# Side-chain replacements in a nanobody against a DUF1330 protein

The target is a DUF1330 domain-containing protein from Gammaproteobacteria.

Target sequence: MNKKGYLLAELTITDPSVFYEDYMTKVKPILKKFEAKFLVATDSPEVIEGERVVPRVIFLEFSSVEKAREFYYSPEYEDIIDFRFKSSSAHLYILDGLPG

Starting nanobody, numbered sequentially along the chain: QVQLVESGGGLVQAGGSLRLSCAASGFTFSSIMSGWYRQAPGKQRELVAAITSGGIAIYGDSVKGRFTISRGNAKNTVYLQMNSLSVEDTAVYYCARVERLPSDDWEEQYKVYWGQGTQVTVSS

The two are predicted to dock like this:
Amino acid sequence: MNKKGYLLAELTITDPSVFYEDYMTKVKPILKKFEAKFLVATDSPEVIEGERVVPRVIFLEFSSVEKAREFYYSPEYEDIIDFRFKSSSAHLYILDGLPG
Amino acid sequence: QVQLVESGGGLVQAGGSLRLSCAASGFTFSSIMSGWYRQAPGKQRELVAAITSGGIAIYGDSVKGRFTISRGNAKNTVYLQMNSLSVEDTAVYYCARVERLPSDDWEEQYKVYWGQGTQVTVSS
């Protein structure tokens, strides 16, 4: 049985230049190495209920929750994660998928 | 040909106001954010204000409460209303636009475009 793993991020971008030119450029090859698939990437999520403002939502799929953790804690990601911290704030979740 | 053209800069006395405009033309892909950065001589470029495609505004700490970013009815123009200007606001102001480029789902490609800049000078 191979349950998928997921990474869900709710982001507020505070410096678009650093986020898009520096962070996204550097994270792309790392995401490819760990075989992440974008299920959702939106800059205008529709908020149906609640008061939290969420300008950007990213939803990634990995082959397993272990793979999602390997990505997040990898030396490659650790090397560039500060570009995300400088340029955004986030609520970020790693989620174990249901059997499918 | 893609273009970002800033206008509205100039010389103003402290306490005054200016309104900057950034007109975008020639773009074929969707804009996800547009905004303004500024750079004073000898300083790093800093975020002034940005607005998302969903209308959410983001401001640098030094301009909160004094500056307002908005998008024009034609959606190809972004405005920066600058009130209560001080000498510390003197800088070249650059318009920036972020586009999402065509890509597969895993790759998400973006490009940031910059205008040539417009000078704002605040005299005491």

All structures and binding effects described here are computed predictions, not laboratory measurements.

## Step 1: V112K

The binder's Val112, in CDR3, rests against target Tyr20 and Glu21. Is V112K predicted to compromise binding relative to the parent sequence, here the starting design?

Result: Yes, severely, so the parent stays. The variant cannot be placed reliably on the target. Despite the nearby glutamate, a long, charged lysine probably fits poorly where compact valine sits.

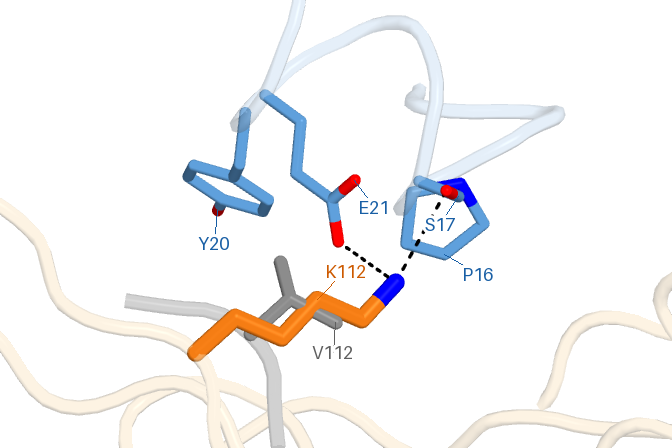
V112K, with the old side chain gray, the new one orange, and target Pro16, Ser17, Tyr20 and Glu21 blue. Dashes in these pictures mark polar contacts in a single prediction; a bond that most other predictions lack is treated as absent in the text.

## Step 2: A50I

The binder's Ala50, in CDR2, has no consistent target contact. Does predicted binding get worse or better with A50I?

Result: Most likely neither, and alanine stays. Isoleucine reaches target Thr14, but binder Trp114 leaves target Ser17, so gain and loss may cancel.

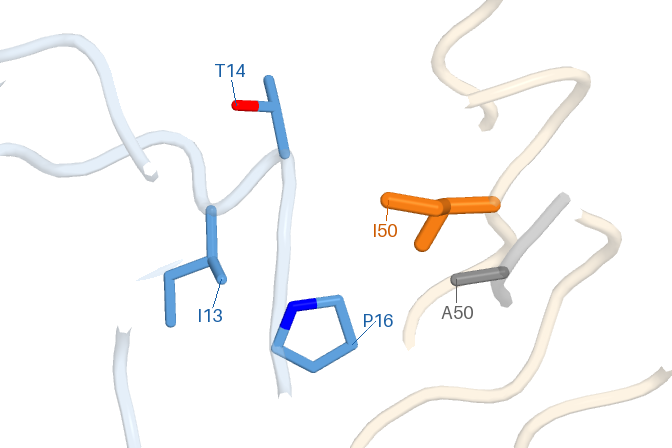
A50I with target Ile13, Thr14 and Pro16.

## Step 3: I58N/E107H

The binder's Ile58, in CDR2, only grazes target Ile13, while its Glu107, in CDR3, has no lasting contact. Tighter or looser predicted binding after I58N/E107H?

Result: Tighter, and this becomes the parent sequence. Asn58 lies against target Thr14 and hydrogen-bonds to its backbone. His107 finds no regular partner, but neighbouring Trp106 gains target Leu31 and Phe38. Either region could explain the improvement, since the replacements come together.

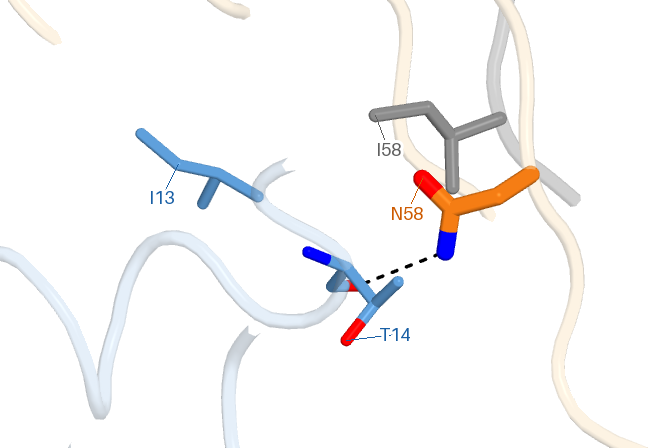
I58N with target Ile13 and Thr14.

## Step 4: R100W

The binder's Arg100, in CDR3, forms a salt bridge with target Asp43 and a hydrogen bond to the Ala41 backbone, but lies near the target's positive Arg56. Is R100W expected to compromise binding?

Result: No, it matches the parent, which stays. Tryptophan makes no stable contact, and binder Trp106 loses target Lys28 and Leu31. Relief from charge repulsion may offset the lost bonds.

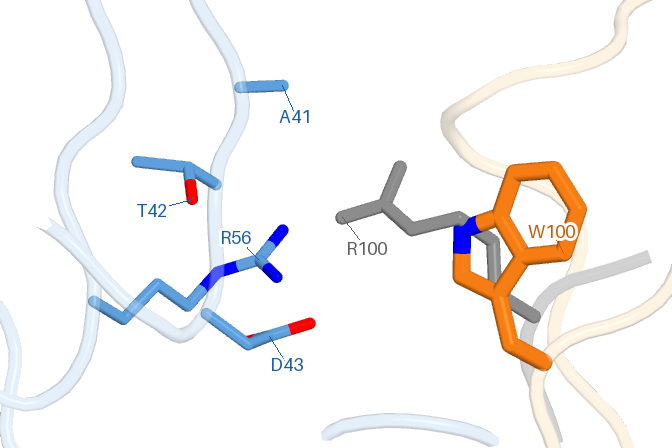
R100W with target Ala41, Thr42, Asp43 and Arg56.

## Step 5: W106D/Y110M

In the binder's CDR3, Trp106 touches target Lys28, Leu31, Lys32 and Phe38, while Tyr110 touches target Tyr20 and hydrogen-bonds to Arg56. Does modelled binding get worse or better with W106D/Y110M?

Result: Most likely neither, so the pair is dropped. Asp106 forms a salt bridge with target Lys28, perhaps compensating for the missing ring, and Met110 keeps Tyr20. CDR2 gains contacts while framework Tyr37 and Trp114 lose some.

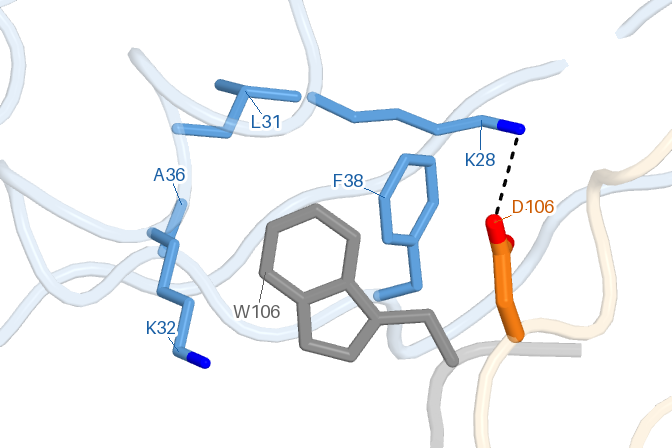
W106D with target Lys28, Leu31, Lys32 and Phe38.

## Step 6: M33K/V98W

The binder's Met33, in CDR1, sits against target Ile13 and Pro16, and its Val98, in CDR3, against target Tyr20. Tighter or looser predicted binding after M33K/V98W?

Result: Much looser, and the parent is kept. No dependable bound arrangement emerges. Lysine may bring charge onto a hydrophobic patch, and tryptophan may crowd Tyr20, but their effects cannot be separated.

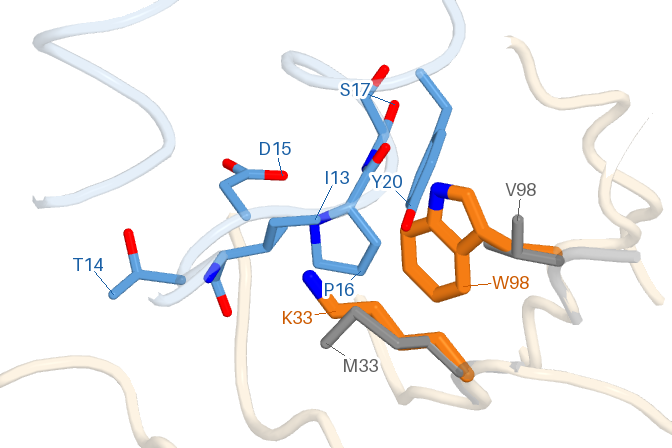
M33K/V98W laid onto the parent's pose, with target Ile13, Pro16, Tyr20 and nearby residues.

## Step 7: V112K

In the current parent sequence, binder Val112 touches target Glu21. Is V112K predicted to compromise binding in this background?

Result: Yes, severely, and valine stays. Again the complex cannot be modelled with confidence, which suggests that the difficulty lies with lysine at this site in either background.

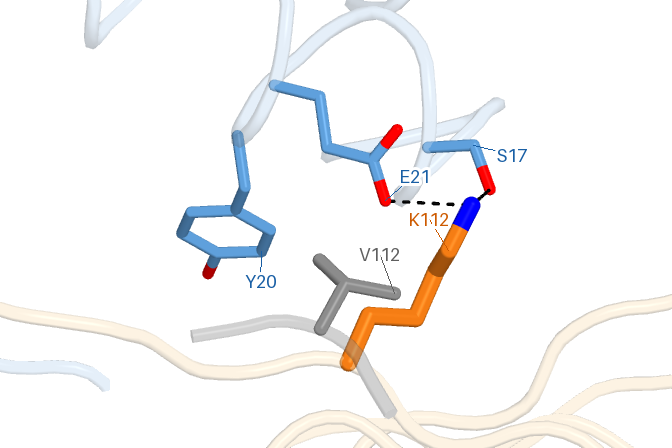
V112K with target Ser17, Tyr20 and Glu21.

## Step 8: A57P

The binder's Ala57, in CDR2, makes no sustained contact. Does computed binding get worse or better with A57P?

Result: Most likely neither, and the parent stands. Proline also stays clear of the target, and the loop apparently tolerates its restricted backbone.

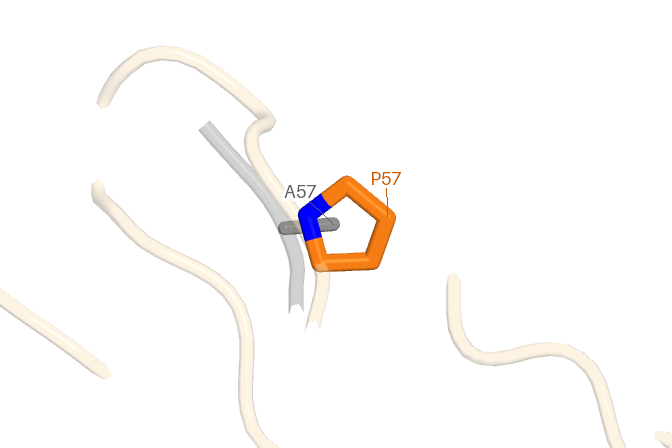
A57P, with no target residue close enough to draw.

## Step 9: E108K

The binder's Glu108, in CDR3, forms a salt bridge with target Arg56, touches Phe38 and Ala41, and hydrogen-bonds through its backbone to Lys28. Tighter or looser predicted binding after E108K?

Result: Looser, so glutamate stays. Lysine merely brushes target Lys28, although binder His107 gains Phe38. The likely cost is exchanging Arg56's negative partner for a positive charge.

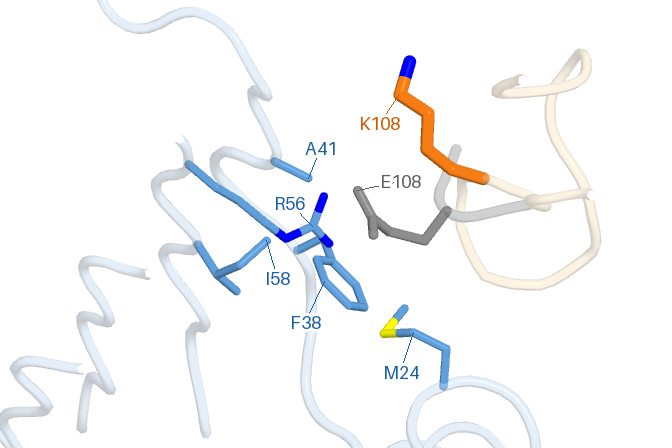
E108K with target Met24, Phe38, Ala41 and Arg56.

## Step 10: W106F/Y110V

Binder Trp106 covers target Lys28, Leu31, Lys32 and Phe38, and binder Tyr110 engages target Tyr20 and Arg56. Is W106F/Y110V expected to compromise binding?

Result: No, it matches the parent and is not carried forward. Phe106 touches target Lys37 and forms a backbone-to-backbone hydrogen bond with Phe38. Val110 keeps Tyr20, suggesting that tyrosine's hydrogen bond to Arg56 is dispensable.

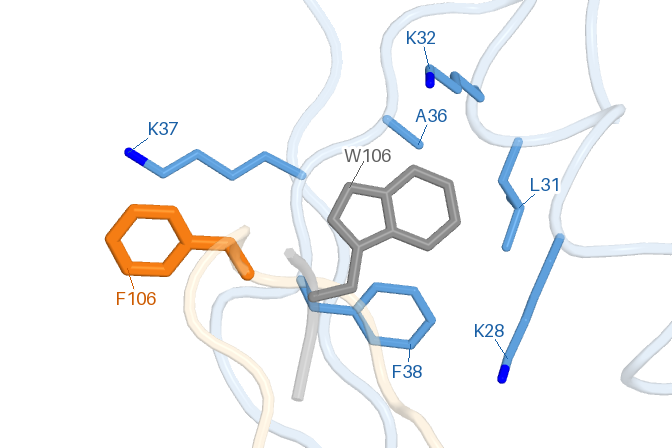
W106F with target Lys28, Leu31, Lys32, Lys37 and Phe38.

## Step 11: T52S/E108T

The binder's Thr52, in CDR2, has no regular partner, while its Glu108 pairs with target Arg56 and contacts Lys28, Phe38 and Ala41. Does predicted binding get worse or better with T52S/E108T?

Result: Worse, most likely, and neither is kept. Ser52 remains unengaged, and Thr108 retains only the backbone bond to Lys28. The lost salt bridge is a plausible cause, consistent with step 9, though T52S may contribute.

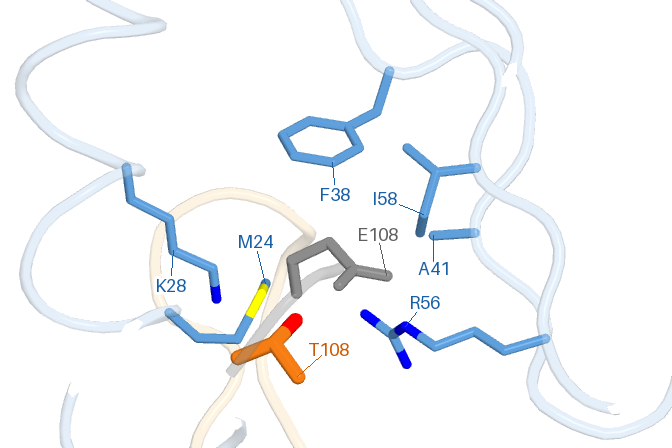
E108T with target Lys28, Phe38, Ala41 and Arg56.

## Step 12: L101P

The binder's Leu101, in CDR3, has no persistent target contact. Tighter or looser modelled binding after L101P?

Result: Looser, so leucine stays. Proline adds no contact itself, but the binder shifts. Despite new packing on target Pro16 and Pro55, binder Tyr37 loses its hydrogen bonds to target Asp15 and Ser17, and binder Glu108 its bond to Lys28. Proline probably distorts the loop.

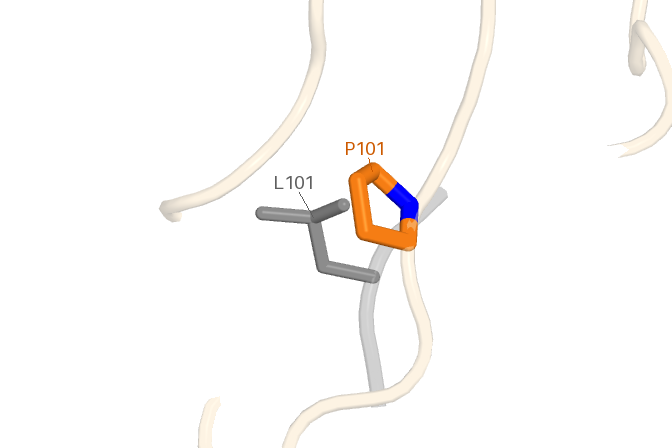
L101P, with no target residue near enough to show.

## Step 13: N58T

Binder Asn58 touches target Thr14 and hydrogen-bonds to its backbone. Is N58T predicted to compromise binding?

Result: No, it matches the parent, which is retained. Threonine still touches Thr14 without the hydrogen bond, and binder Trp106 loses target Lys28. A snug fit against Thr14 may matter more than the bond.

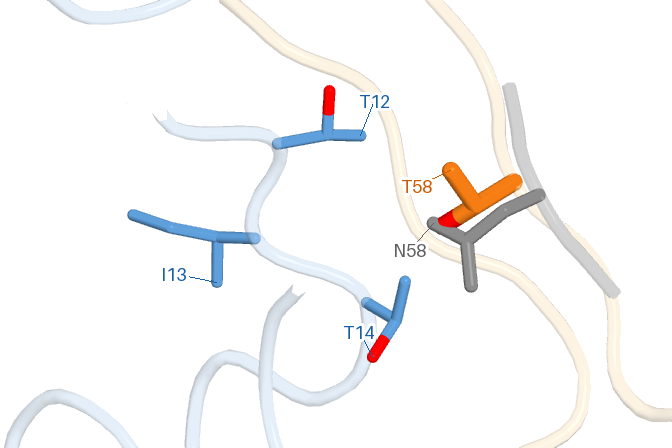
N58T with target Thr12, Ile13 and Thr14.

## Step 14: L101D

Binder Leu101 does not regularly touch the target. Does computed binding get worse or better with L101D?

Result: Most likely neither, and the parent stays. Aspartate makes no stable contact, while binder Arg100 is no longer close to target Arg56. Tolerance of such different chemistry suggests that proline's cost here comes from the backbone.

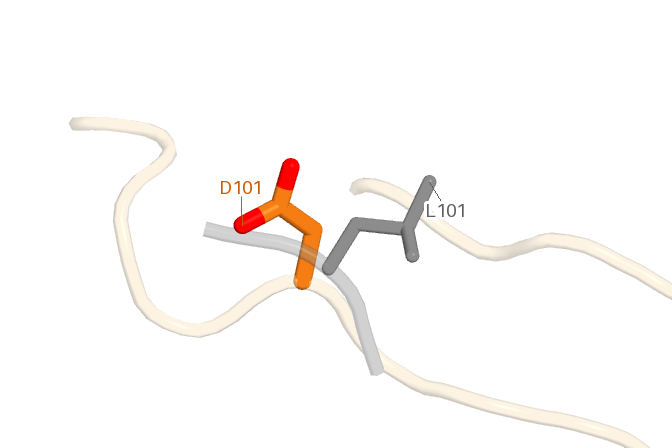
L101D, with no target residue within drawing range.

## Step 15: R100L

Binder Arg100 bonds to target Ala41 and Asp43, close to Arg56. Tighter or looser predicted binding after R100L?

Result: Neither, really, so arginine stays. Leucine gives up those contacts, and binder His107 takes over from Glu108 against target Phe38. As with tryptophan, the lost attraction and lost repulsion may roughly balance.

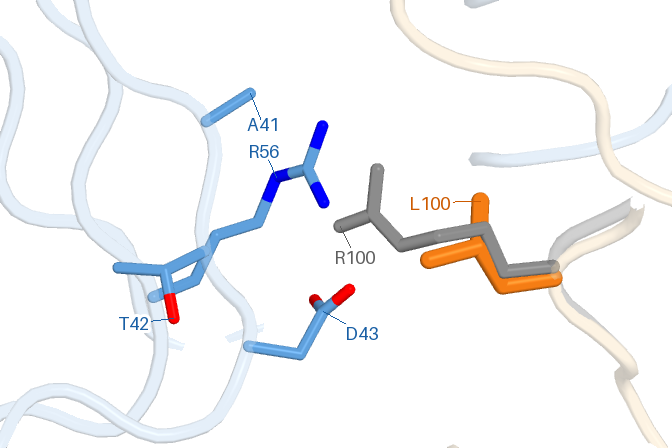
R100L with target Ala41, Thr42, Asp43 and Arg56.

## Step 16: N58Q/R100S

Binder Asn58 engages target Thr14, and binder Arg100 bonds to target Ala41 and Asp43. Is N58Q/R100S expected to compromise binding?

Result: Yes, and the pair is dropped. Gln58 touches target Thr12 instead, and Ser100 has no firm contact. Other contacts appear, but binder Tyr37 loses its hydrogen bonds. Since position 100 tolerates other replacements, the longer glutamine is a reasonable suspect, although neither change is tested alone.

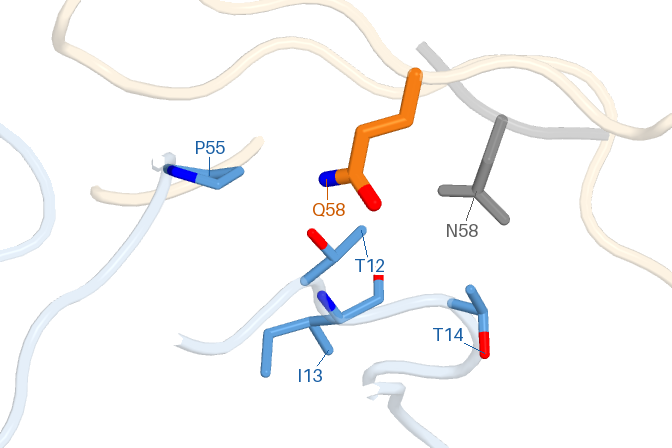
N58Q with target Thr12, Ile13, Thr14 and Pro55.

## Step 17: Y110W

Binder Tyr110 rests on target Tyr20 and hydrogen-bonds to Arg56. Does predicted binding get worse or better with Y110W?

Result: Better, most likely, and this becomes the parent sequence. Tryptophan gives up the hydrogen bond but spans target Tyr20 and Met24. Binder His107 gains target Lys28 and Phe38 as its neighbours lose some contacts. The broader ring probably covers the target helix more fully.

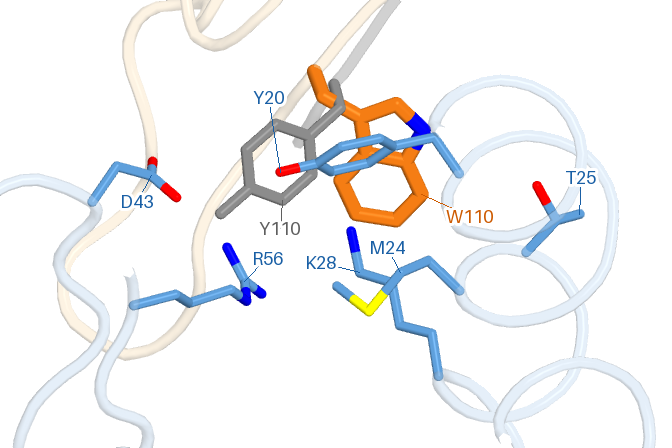
Y110W with target Tyr20, Met24, Thr25, Lys28 and Arg56.

## Step 18: H107M

Binder His107 now touches target Lys28 and Phe38. Tighter or looser predicted binding after H107M?

Result: Tighter, and the replacement is kept. Methionine holds those contacts and adds target Leu31 and Lys32. Binder Trp106 gains target Lys37 and a backbone hydrogen bond with Phe38, while binder Glu108 trades Met24 for Phe38. A flexible, nonpolar chain likely suits this patch of leucine, phenylalanine and the hydrocarbon stems of lysines.

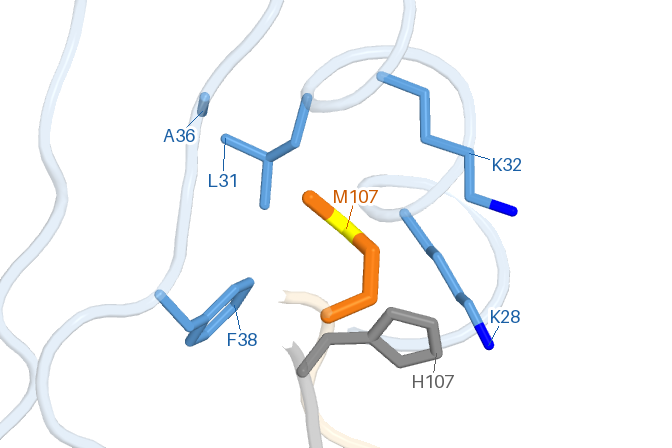
H107M with target Lys28, Leu31, Lys32 and Phe38.

## What the target wants from a binder

The best design overall carries I58N/E107M/Y110W and is predicted to bind far better than the start.

Its sequence: QVQLVESGGGLVQAGGSLRLSCAASGFTFSSIMSGWYRQAPGKQRELVAAITSGGIANYGDSVKGRFTISRGNAKNTVYLQMNSLSVEDTAVYYCARVERLPSDDWMEQWKVYWGQGTQVTVSS

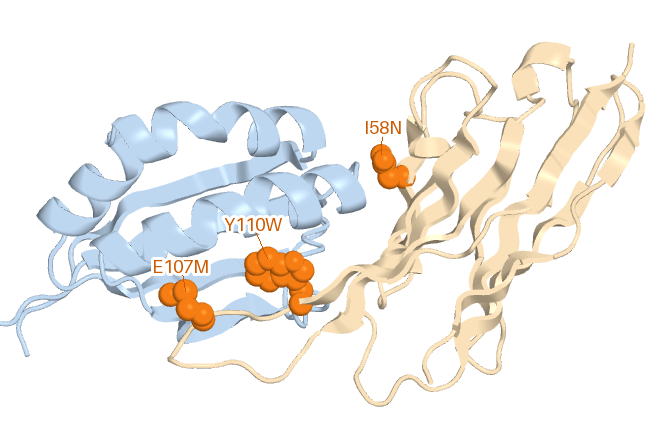
The whole final complex, with the target pale blue, the binder pale orange, and side chains that differ from the start as orange spheres.

The predictions favor hydrophobic coverage from CDR3: tryptophan at 110 along the target helix from Tyr20 to Lys28, and methionine at 107 against target Leu31 and Phe38. Between them, they favor glutamate at 108, paired with target Arg56. In CDR2, compact asparagine or threonine at 58 suits target Thr14.

The best model also keeps binder Met33 against target Ile13 and Pro16, binder Val98 against Tyr20, and binder Val112 against Glu21, with framework Tyr37 hydrogen-bonded to target Asp15 and Ser17. Binder positions 50, 57 and 100 appear more permissive, as does 106 in the pairs tried.

The predictions disfavor lysine at binder position 112 or 108, proline at 101, and the combinations M33K/V98W, T52S/E108T and N58Q/R100S. They favor keeping the small nonpolar side chains beside target Tyr20 and Glu21 while extending packing farther along that helix.